The target is a VOC domain-containing protein.

Target sequence: MLDHVSITVSDIAAAEKFYDAIMHALGIVKVGRRDDWLGYGERSRASYPDRVYISIRKGAKPDDAPGRHWCFKAKWQTQVDAFWDAGIAAGGSDEGAPGLRSYHTSYYAAFLRDPDGNRIEAVCHAAV

Starting minibinder sequence: DNINYTGYSREQQIEMLEIRIRALQGVIAIFREDPGADYAKPIAALERVIRRLKRFVRELKSQ

Backbone model:
């Protein structure tokens, strides 16, 4: 469904600390950096058309709109735990500790805000 | 603090905590490989979390 998305941040150096930490915790590779952007995941190619890529882009500080929410899949609950630990340590804010949610029986998630207040979630759907 | 792994055995909880510790040690390693930025505060914060997780592992092993 999604090929790529972007998240706007106001300070690339602060964002790099945060996103490097959470992406490592989730097992997502870093693929680039510039003064005004960071890249994580894998770009699609003709031989690999189903990859997903995210860019962190420098811009004006984003507003606090409810639709500013990005959720990453984790393979294991321990990745959700490490995502939460790492993000808080690296300049993020706690918006919900790792735990089961009521959406369905195995919805295990944690919620953070990045340094600009963007809502970042990680979820694991694996039973047990 | 979220160290309640409801539904897991003591041995599984220890394993999950050790995986969590290793993930955070990996984040510290990434930060230490980047000399162009000051990561002292995030590294110190991660080290505090790791020490706390290691304490819980020791407590579980002593039961």
């Amino acid at each position: 469904m999604l090929d790529h998305v972007s998240i706007t941040v106001s300070d690339i150096a602060a964002a790099e600390k945060f996103y490097d930490a959470i992406m490592h915790a989730l097992g997502i590779v870093k693929v680039g950096r510039r003064d005004d952007w960071l890249g994580y995941g894998e770009r699609s190619r003709a031989s690999y058309p189903d990859r997903v890529y995210i860019s962190i882009r420098k811009g004006a500080k984003p507003d606090d709109a409810p639709g500013r929410h990005w959720c990453f899949k984790a393979k294991w609950q321990t990745q959700v735990d490490a995502f939460w630990d790492a993000g808080i340590a690296a300049g993020g804010s706690d918006e919900g500790a790792p735990g089961l949610r009521s959406y369905h029986t195995s919805y295990y998630a944690a919620f953070l805000r990045d340094p600009d207040g963007n809502r970042i979630e990680a979820v694991c759907h694996a039973a047990v | 603090d979220n160290i309640n792994y409801t539904g897991y055995s003591r041995e599984q909880q220890i394993e999950m905590l050790e995986i969590r510790i290793r993930a955070l040690q990996g984040v510290i390693a990434i930060f230490r490989e980047d000399p162009g930025a000051d990561y002292a505060k995030p590294i110190a914060a991660l080290e505090r979390v790791i020490r706390r997780l290691k304490r819980f592992v020791r407590e579980l092993k002593s039961q």

All structures here were modeled, and every effect on binding is a prediction drawn from them rather than a measurement.

The first trial made the binder substitutions Y5F+D38M, and computed binding fell far below that of the starting design, which served as the reference. Binder loop residue Tyr5 had rested against target Asp81 and hydrogen-bonded to it, whereas Phe5, lacking the hydroxyl, held no steady contact. Met38, in another loop, kept the backbone hydrogen bond to target Lys17 and added packing there. Binder Asn2 also lost its hydrogen bond to the backbone of target Pro98. The missing hydroxyl was a plausible cause, though not an isolated one.

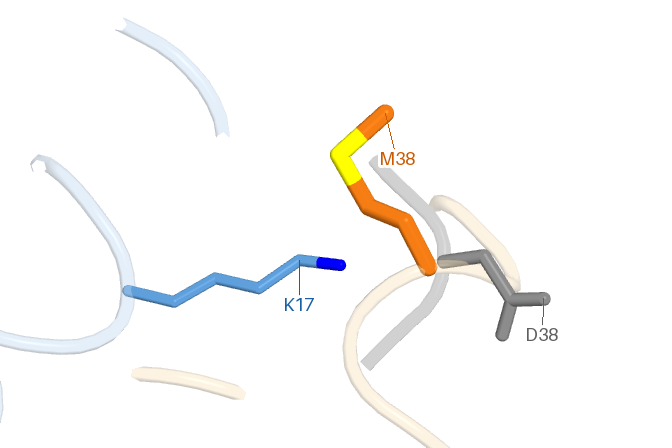
D38M beside target Lys17, with the old side chain in gray, the new one in orange and the target in blue. Here and below, any dashes link polar atoms that lie close in one sampled model; the description keeps to bonds found in a majority of the models.

R20M+P42T, in trial 2, was predicted to be strongly deleterious. Arg20, on the binder's first helix, had formed salt bridges with target Asp81 and Asp85, which neutral methionine cannot do. Pro42, on the second helix, had only grazed target Ala89 and Ala90. The variant could not be placed reliably on the target, so neither substitution could be judged from new contacts.

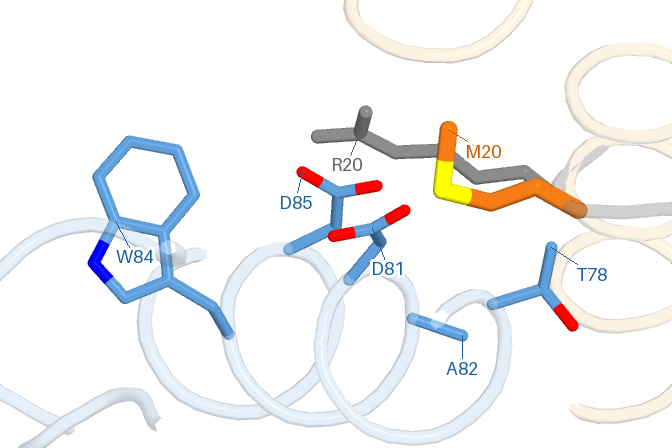
R20M near target Asp81 and Asp85, with the variant laid onto the earlier design's pose.

In trial 3, L24F+F31Y underperformed badly in silico and yielded no trustworthy binding mode. In the binder's first helix, Leu24 had nestled against target Ala82, Asp85 and Ala86, and Phe31 had leaned on target Lys17. Both replacements were larger, so crowding against the target's helices may have been responsible.

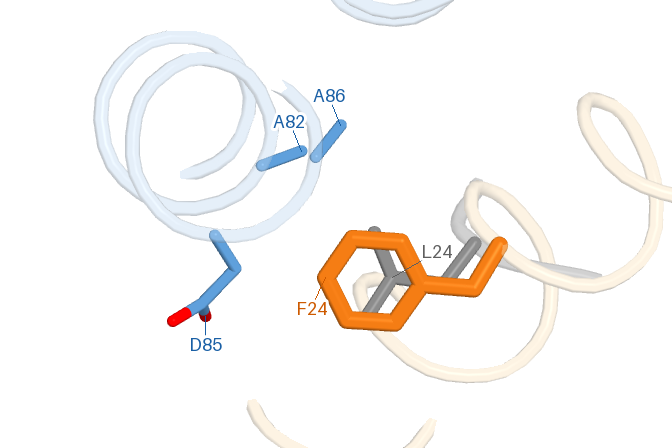
L24F with target Ala82, Asp85 and Ala86.

Trial 4 combined R20M+F31L+Y39R and was predicted to destabilize the complex severely. It removed the binder's charge opposite target Asp81 and Asp85, along with the rings of Phe31 and loop residue Tyr39, both of which had touched target Lys17. The modeled placement was again too uncertain to divide the blame.

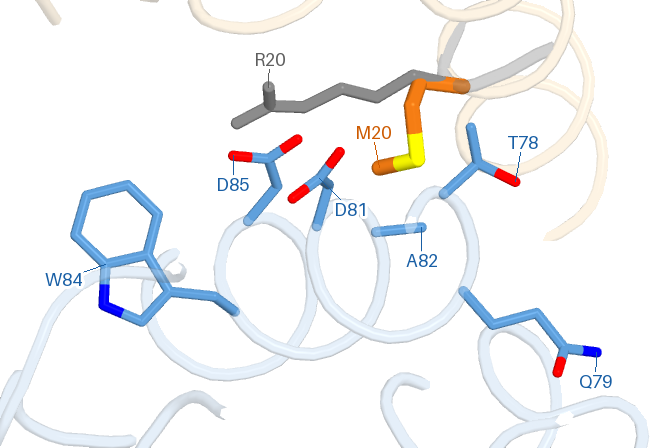
R20M near target Asp81, Trp84 and Asp85, with the variant superimposed on the earlier design's pose.

With N2S+I30Y in trial 5, computed binding went up. Ser2 gave up the binder's hydrogen bond to the backbone of target Pro98. On the first helix, Ile30 had touched only target His24, while the longer Tyr30 covered target Asp20 as well. Binder Phe31 and Tyr39 also engaged Asp20, by packing and a hydrogen bond respectively, although binder Asp34 drew near its like charge. Broader coverage of this helix seemed the likelier source of the gain. Both substitutions were carried forward into a new reference.

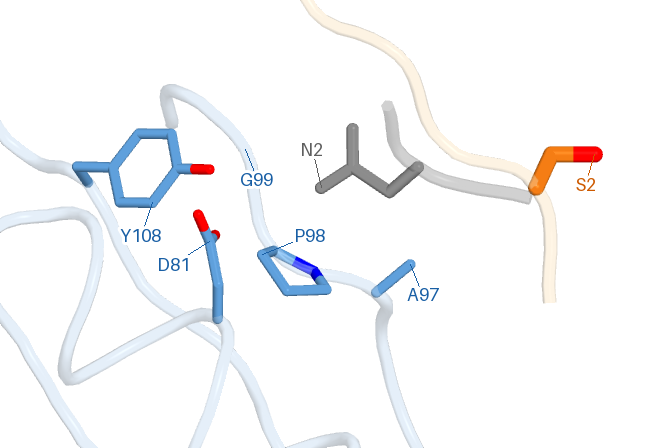
N2S near target Asp81, Pro98 and Tyr108.

D1I+Y39E, the pair in trial 6, was predicted to be neutral. At the binder's N-terminus, Ile1 just brushed target Trp84, where Asp1 had made no lasting contact. Glu39 lost the tyrosine's packing against target Lys17 and its hydrogen bond to target Asp20, and put a negative charge beside that aspartate. Binder Phe31 also left Asp20. The contacts did not explain why this cost so little, and the reference was retained.

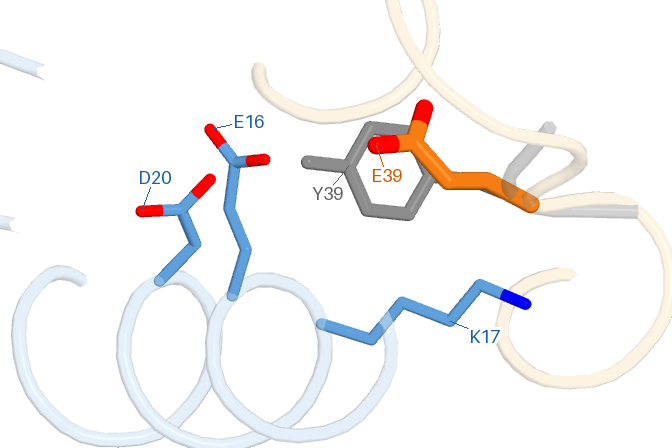
Y39E with target Glu16, Lys17 and Asp20.

Computed binding dropped steeply for L24F+Y39F+P42L in trial 7, and no dependable pose emerged. In the reference, binder Leu24 lay against target Ala82 and Asp85, Tyr39 hydrogen-bonded to target Asp20, and Pro42 touched target Ala90. Since the Tyr39 bond had appeared dispensable in trial 6, suspicion fell more on the added bulk, particularly the phenylalanine at position 24 shared with trial 3.

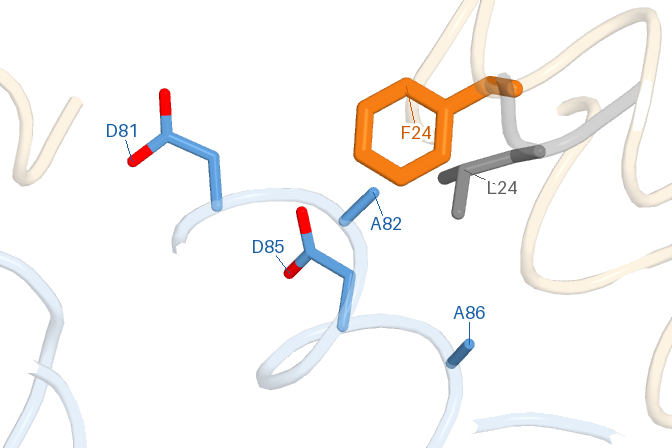
L24F among target Asp81, Ala82, Asp85 and Ala86.

Trial 8 introduced D1N+L53E, which was predicted to be highly deleterious. Neither aspartate nor asparagine at binder position 1 engaged the target steadily. On the second helix, Leu53 had lightly touched target Asp85, and Glu53 set a like charge next to it. Repulsion, or the loss of a leucine that may have supported the binder's fold, probably outweighed the new packing of binder Ile3 against target Asp81 and Pro98.

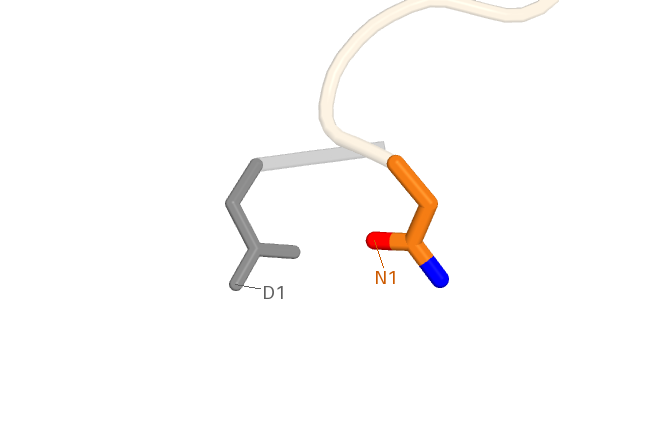
D1N, with the old binder laid onto the new pose and no target residue near enough to draw.

L24I+F31R+L46Y greatly underperformed the reference in silico in trial 9. Binder Leu24 had met target Ala82 and Asp85, Phe31 had covered target Asp20 and Ala21, and second-helix Leu46 had met target Ala86 and Ala89. These alanine-rich surfaces would be expected to suit close-fitting nonpolar groups, and the substitutions brought altered branching, a charge and a bulky ring. Without a credible modeled complex, their effects could not be separated.

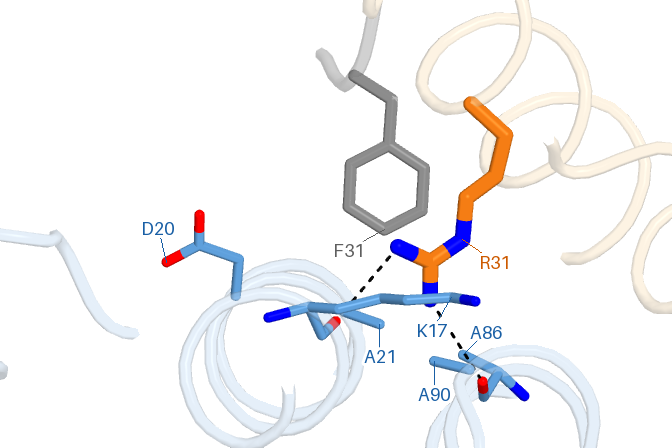
F31R with target Lys17, Asp20 and Ala21.

In trial 10, Y5L+L46M was predicted to destabilize the complex considerably. Binder Leu5, like Phe5 before it, lost all steady contact with target Asp81. Met46 stayed against target Ala89 but left Ala86, while binder Leu24 shifted from target Ala82 to Ala86. Both replacements of Tyr5 had thus accompanied large predicted losses, suggesting that its hydrogen bond helped anchor the loop.

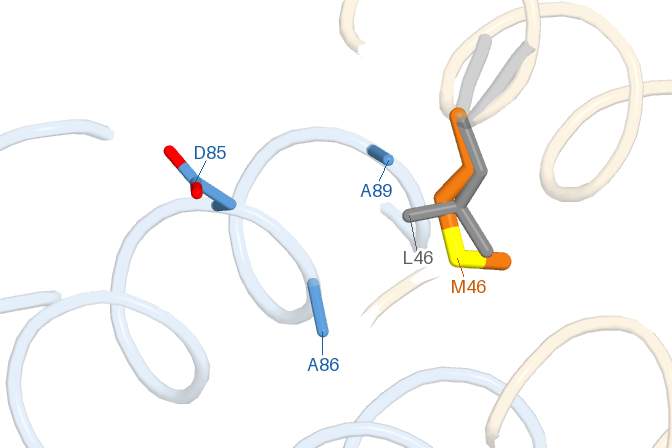
L46M beside target Asp85, Ala86 and Ala89.

For M16Q+Y30I+Y39R, in trial 11, computed binding went down sharply. Gln16, on the binder's first helix, touched target Thr78 as methionine had, but with a more polar side chain. Returning to Ile30 preserved the contact with target His24 and lost the one with Asp20. Arg39 barely reached target Lys17 and Asp20, forming no salt bridge, and binder Phe31 withdrew from Asp20. Uncovering that patch plausibly contributed, in keeping with trial 5.

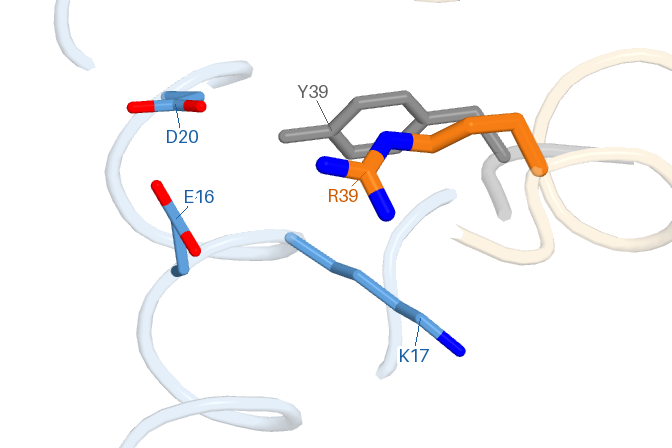
Y39R near target Glu16, Lys17 and Asp20.

Trial 12, G26T+P42V+V49L, underperformed in silico. Thr26, on the binder's first helix, kept glycine's backbone hydrogen bond to target His24 and added another through its side chain. On the second helix, Val42 and Leu49 simply retained their predecessors' partners, target Ala90 and Asp85. Meanwhile, binder Asp38 lost its backbone bond to target Lys17, and Leu46 lost target Ala86. The larger side chains may have nudged the binder out of its seat.

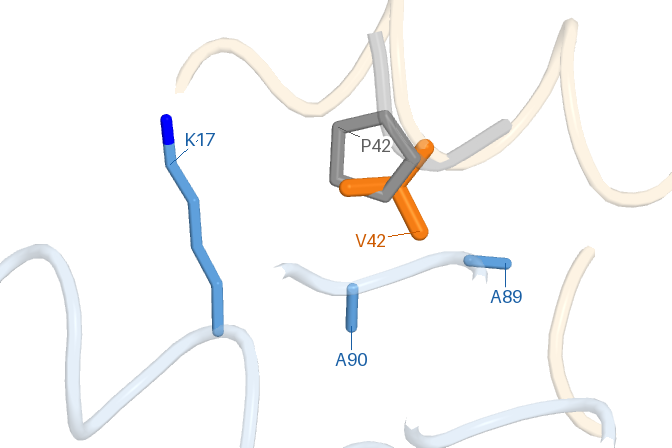
P42V with target Lys17, Ala89 and Ala90.

The substitutions of trial 13, M16F+F31M+V49F, were predicted to be deleterious. Binder Phe16 traded methionine's contact with target Thr78 for one with Val128, and Met31 kept target Ala21 but lost Asp20. Phe49 remained against target Asp85. Binder Val27 gained target Ala25 and Ala86, but Leu46 again lost Ala86, as it had when position 49 was enlarged in trial 12. This hinted that valine was the better size there.

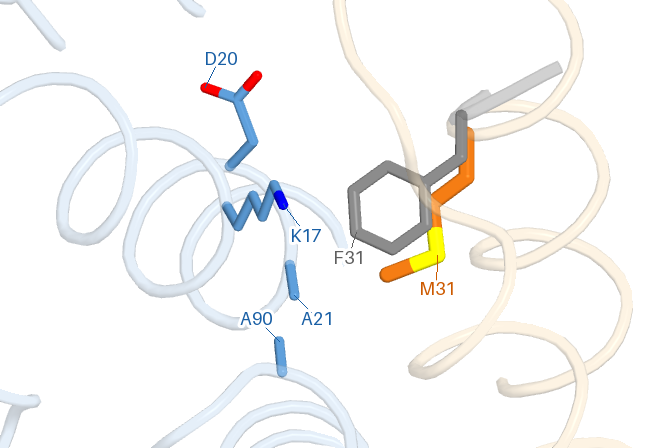
F31M near target Lys17, Asp20 and Ala21.

R20K+D34Y lowered computed binding by a wide margin in trial 14. Binder Lys20 preserved the salt bridge to target Asp85 and the packing against Asp81, while Tyr34 removed a loop charge near target Glu16 and Asp20 without making steady contacts of its own. Both looked harmless locally, but binder Tyr5 lost its hydrogen bond to Asp81. Arginine's broad guanidinium group may have organized this site in a way lysine could not, though an effect of Tyr34 could not be excluded.

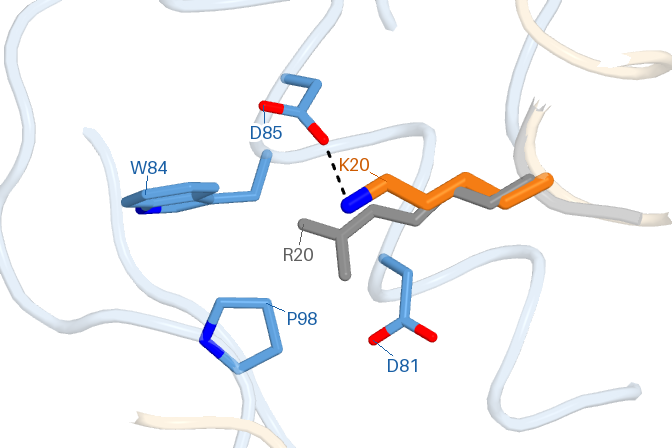
R20K with target Asp81, Trp84 and Asp85.

In trial 15, I19H+A23L+P42I was predicted to stabilize the complex. On the binder's first helix, Ile19 had only rested against target Thr78, whereas His19 also hydrogen-bonded to it and reached Trp76. Ala23 had scarcely met target Ala82, but Leu23 spanned Thr78, Gln79 and Ala82. Ile42 extended proline's contact with target Ala90 to Lys17 and Ala89. Binder Tyr30 gained a hydrogen bond to target Asp20 and Val27 gained target Ala25 and Ala86, while Asp38 and Tyr39 lost their hydrogen bonds. Filling sparsely packed sites probably explained the gain, though no substitution could be credited alone. This variant became the reference.

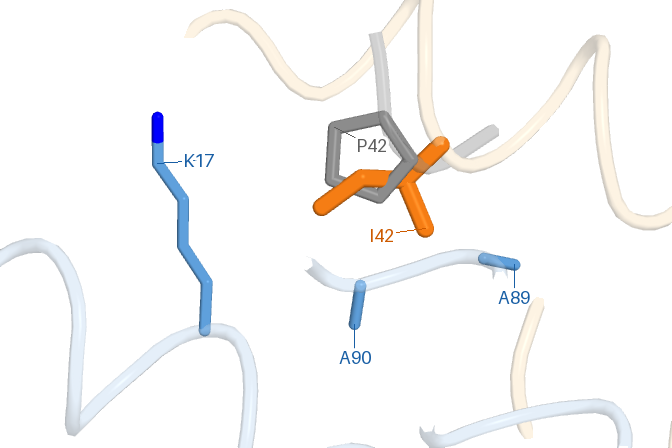
P42I beside target Lys17, Ala89 and Ala90.

R20M+Y39M, in trial 16, underperformed that reference in silico. Binder Met39 lay against target Lys17 much as tyrosine had. Met20 touched target Asp81 and Asp85 but lost the salt bridges, and binder Leu24 slipped off Asp85. The lost charge pairing was the likeliest cause. Because this variant still adopted a pose, R20M alone may not have accounted for the results of trials 2 and 4.

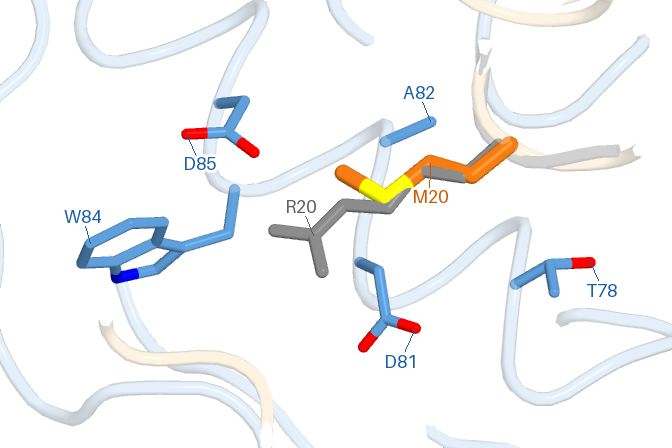
R20M near target Thr78, Asp81 and Asp85.

The best design overall came from trial 15 and carried N2S+I19H+A23L+I30Y+P42I. It outperformed the starting design in silico, and its interface was modeled with confidence.

Final sequence: DSINYTGYSREQQIEMLEHRIRLLQGVIAYFREDPGADYAKIIAALERVIRRLKRFVRELKSQ

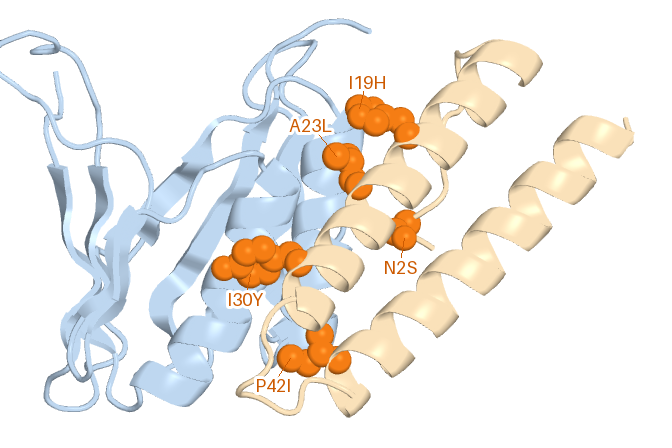
The final complex, with the target in pale blue, the binder in pale orange and side chains that differ from the start as orange spheres.

The predictions favored a binder that paired polar anchors with closely fitted packing, although every trial changed several positions and the individual preferences remained inferences. At target Asp81 and Asp85, they favored the positive charge of binder Arg20 and the hydroxyl of Tyr5. Around target Trp76, Thr78, Gln79 and Ala82, they favored a hydrogen-bonding ring at binder position 19 and leucine at 23, with Met16 alongside. Binder Tyr8, never varied, added a hydrogen bond to target Gln77.

The target's alanine-rich helical surfaces were best matched by aliphatic binder residues of moderate size: Leu24, Val27, Ile42, Leu46 and Val49. Aromatic Tyr30 and Phe31 suited the stretch containing target Asp20, Ala21 and His24, while binder position 39 appeared more tolerant. The predictions argued against replacing binder Tyr5 or Arg20, even with close relatives, against reshaping Leu24 or enlarging positions 46 and 49, and against placing an acid at position 53 beside target Asp85.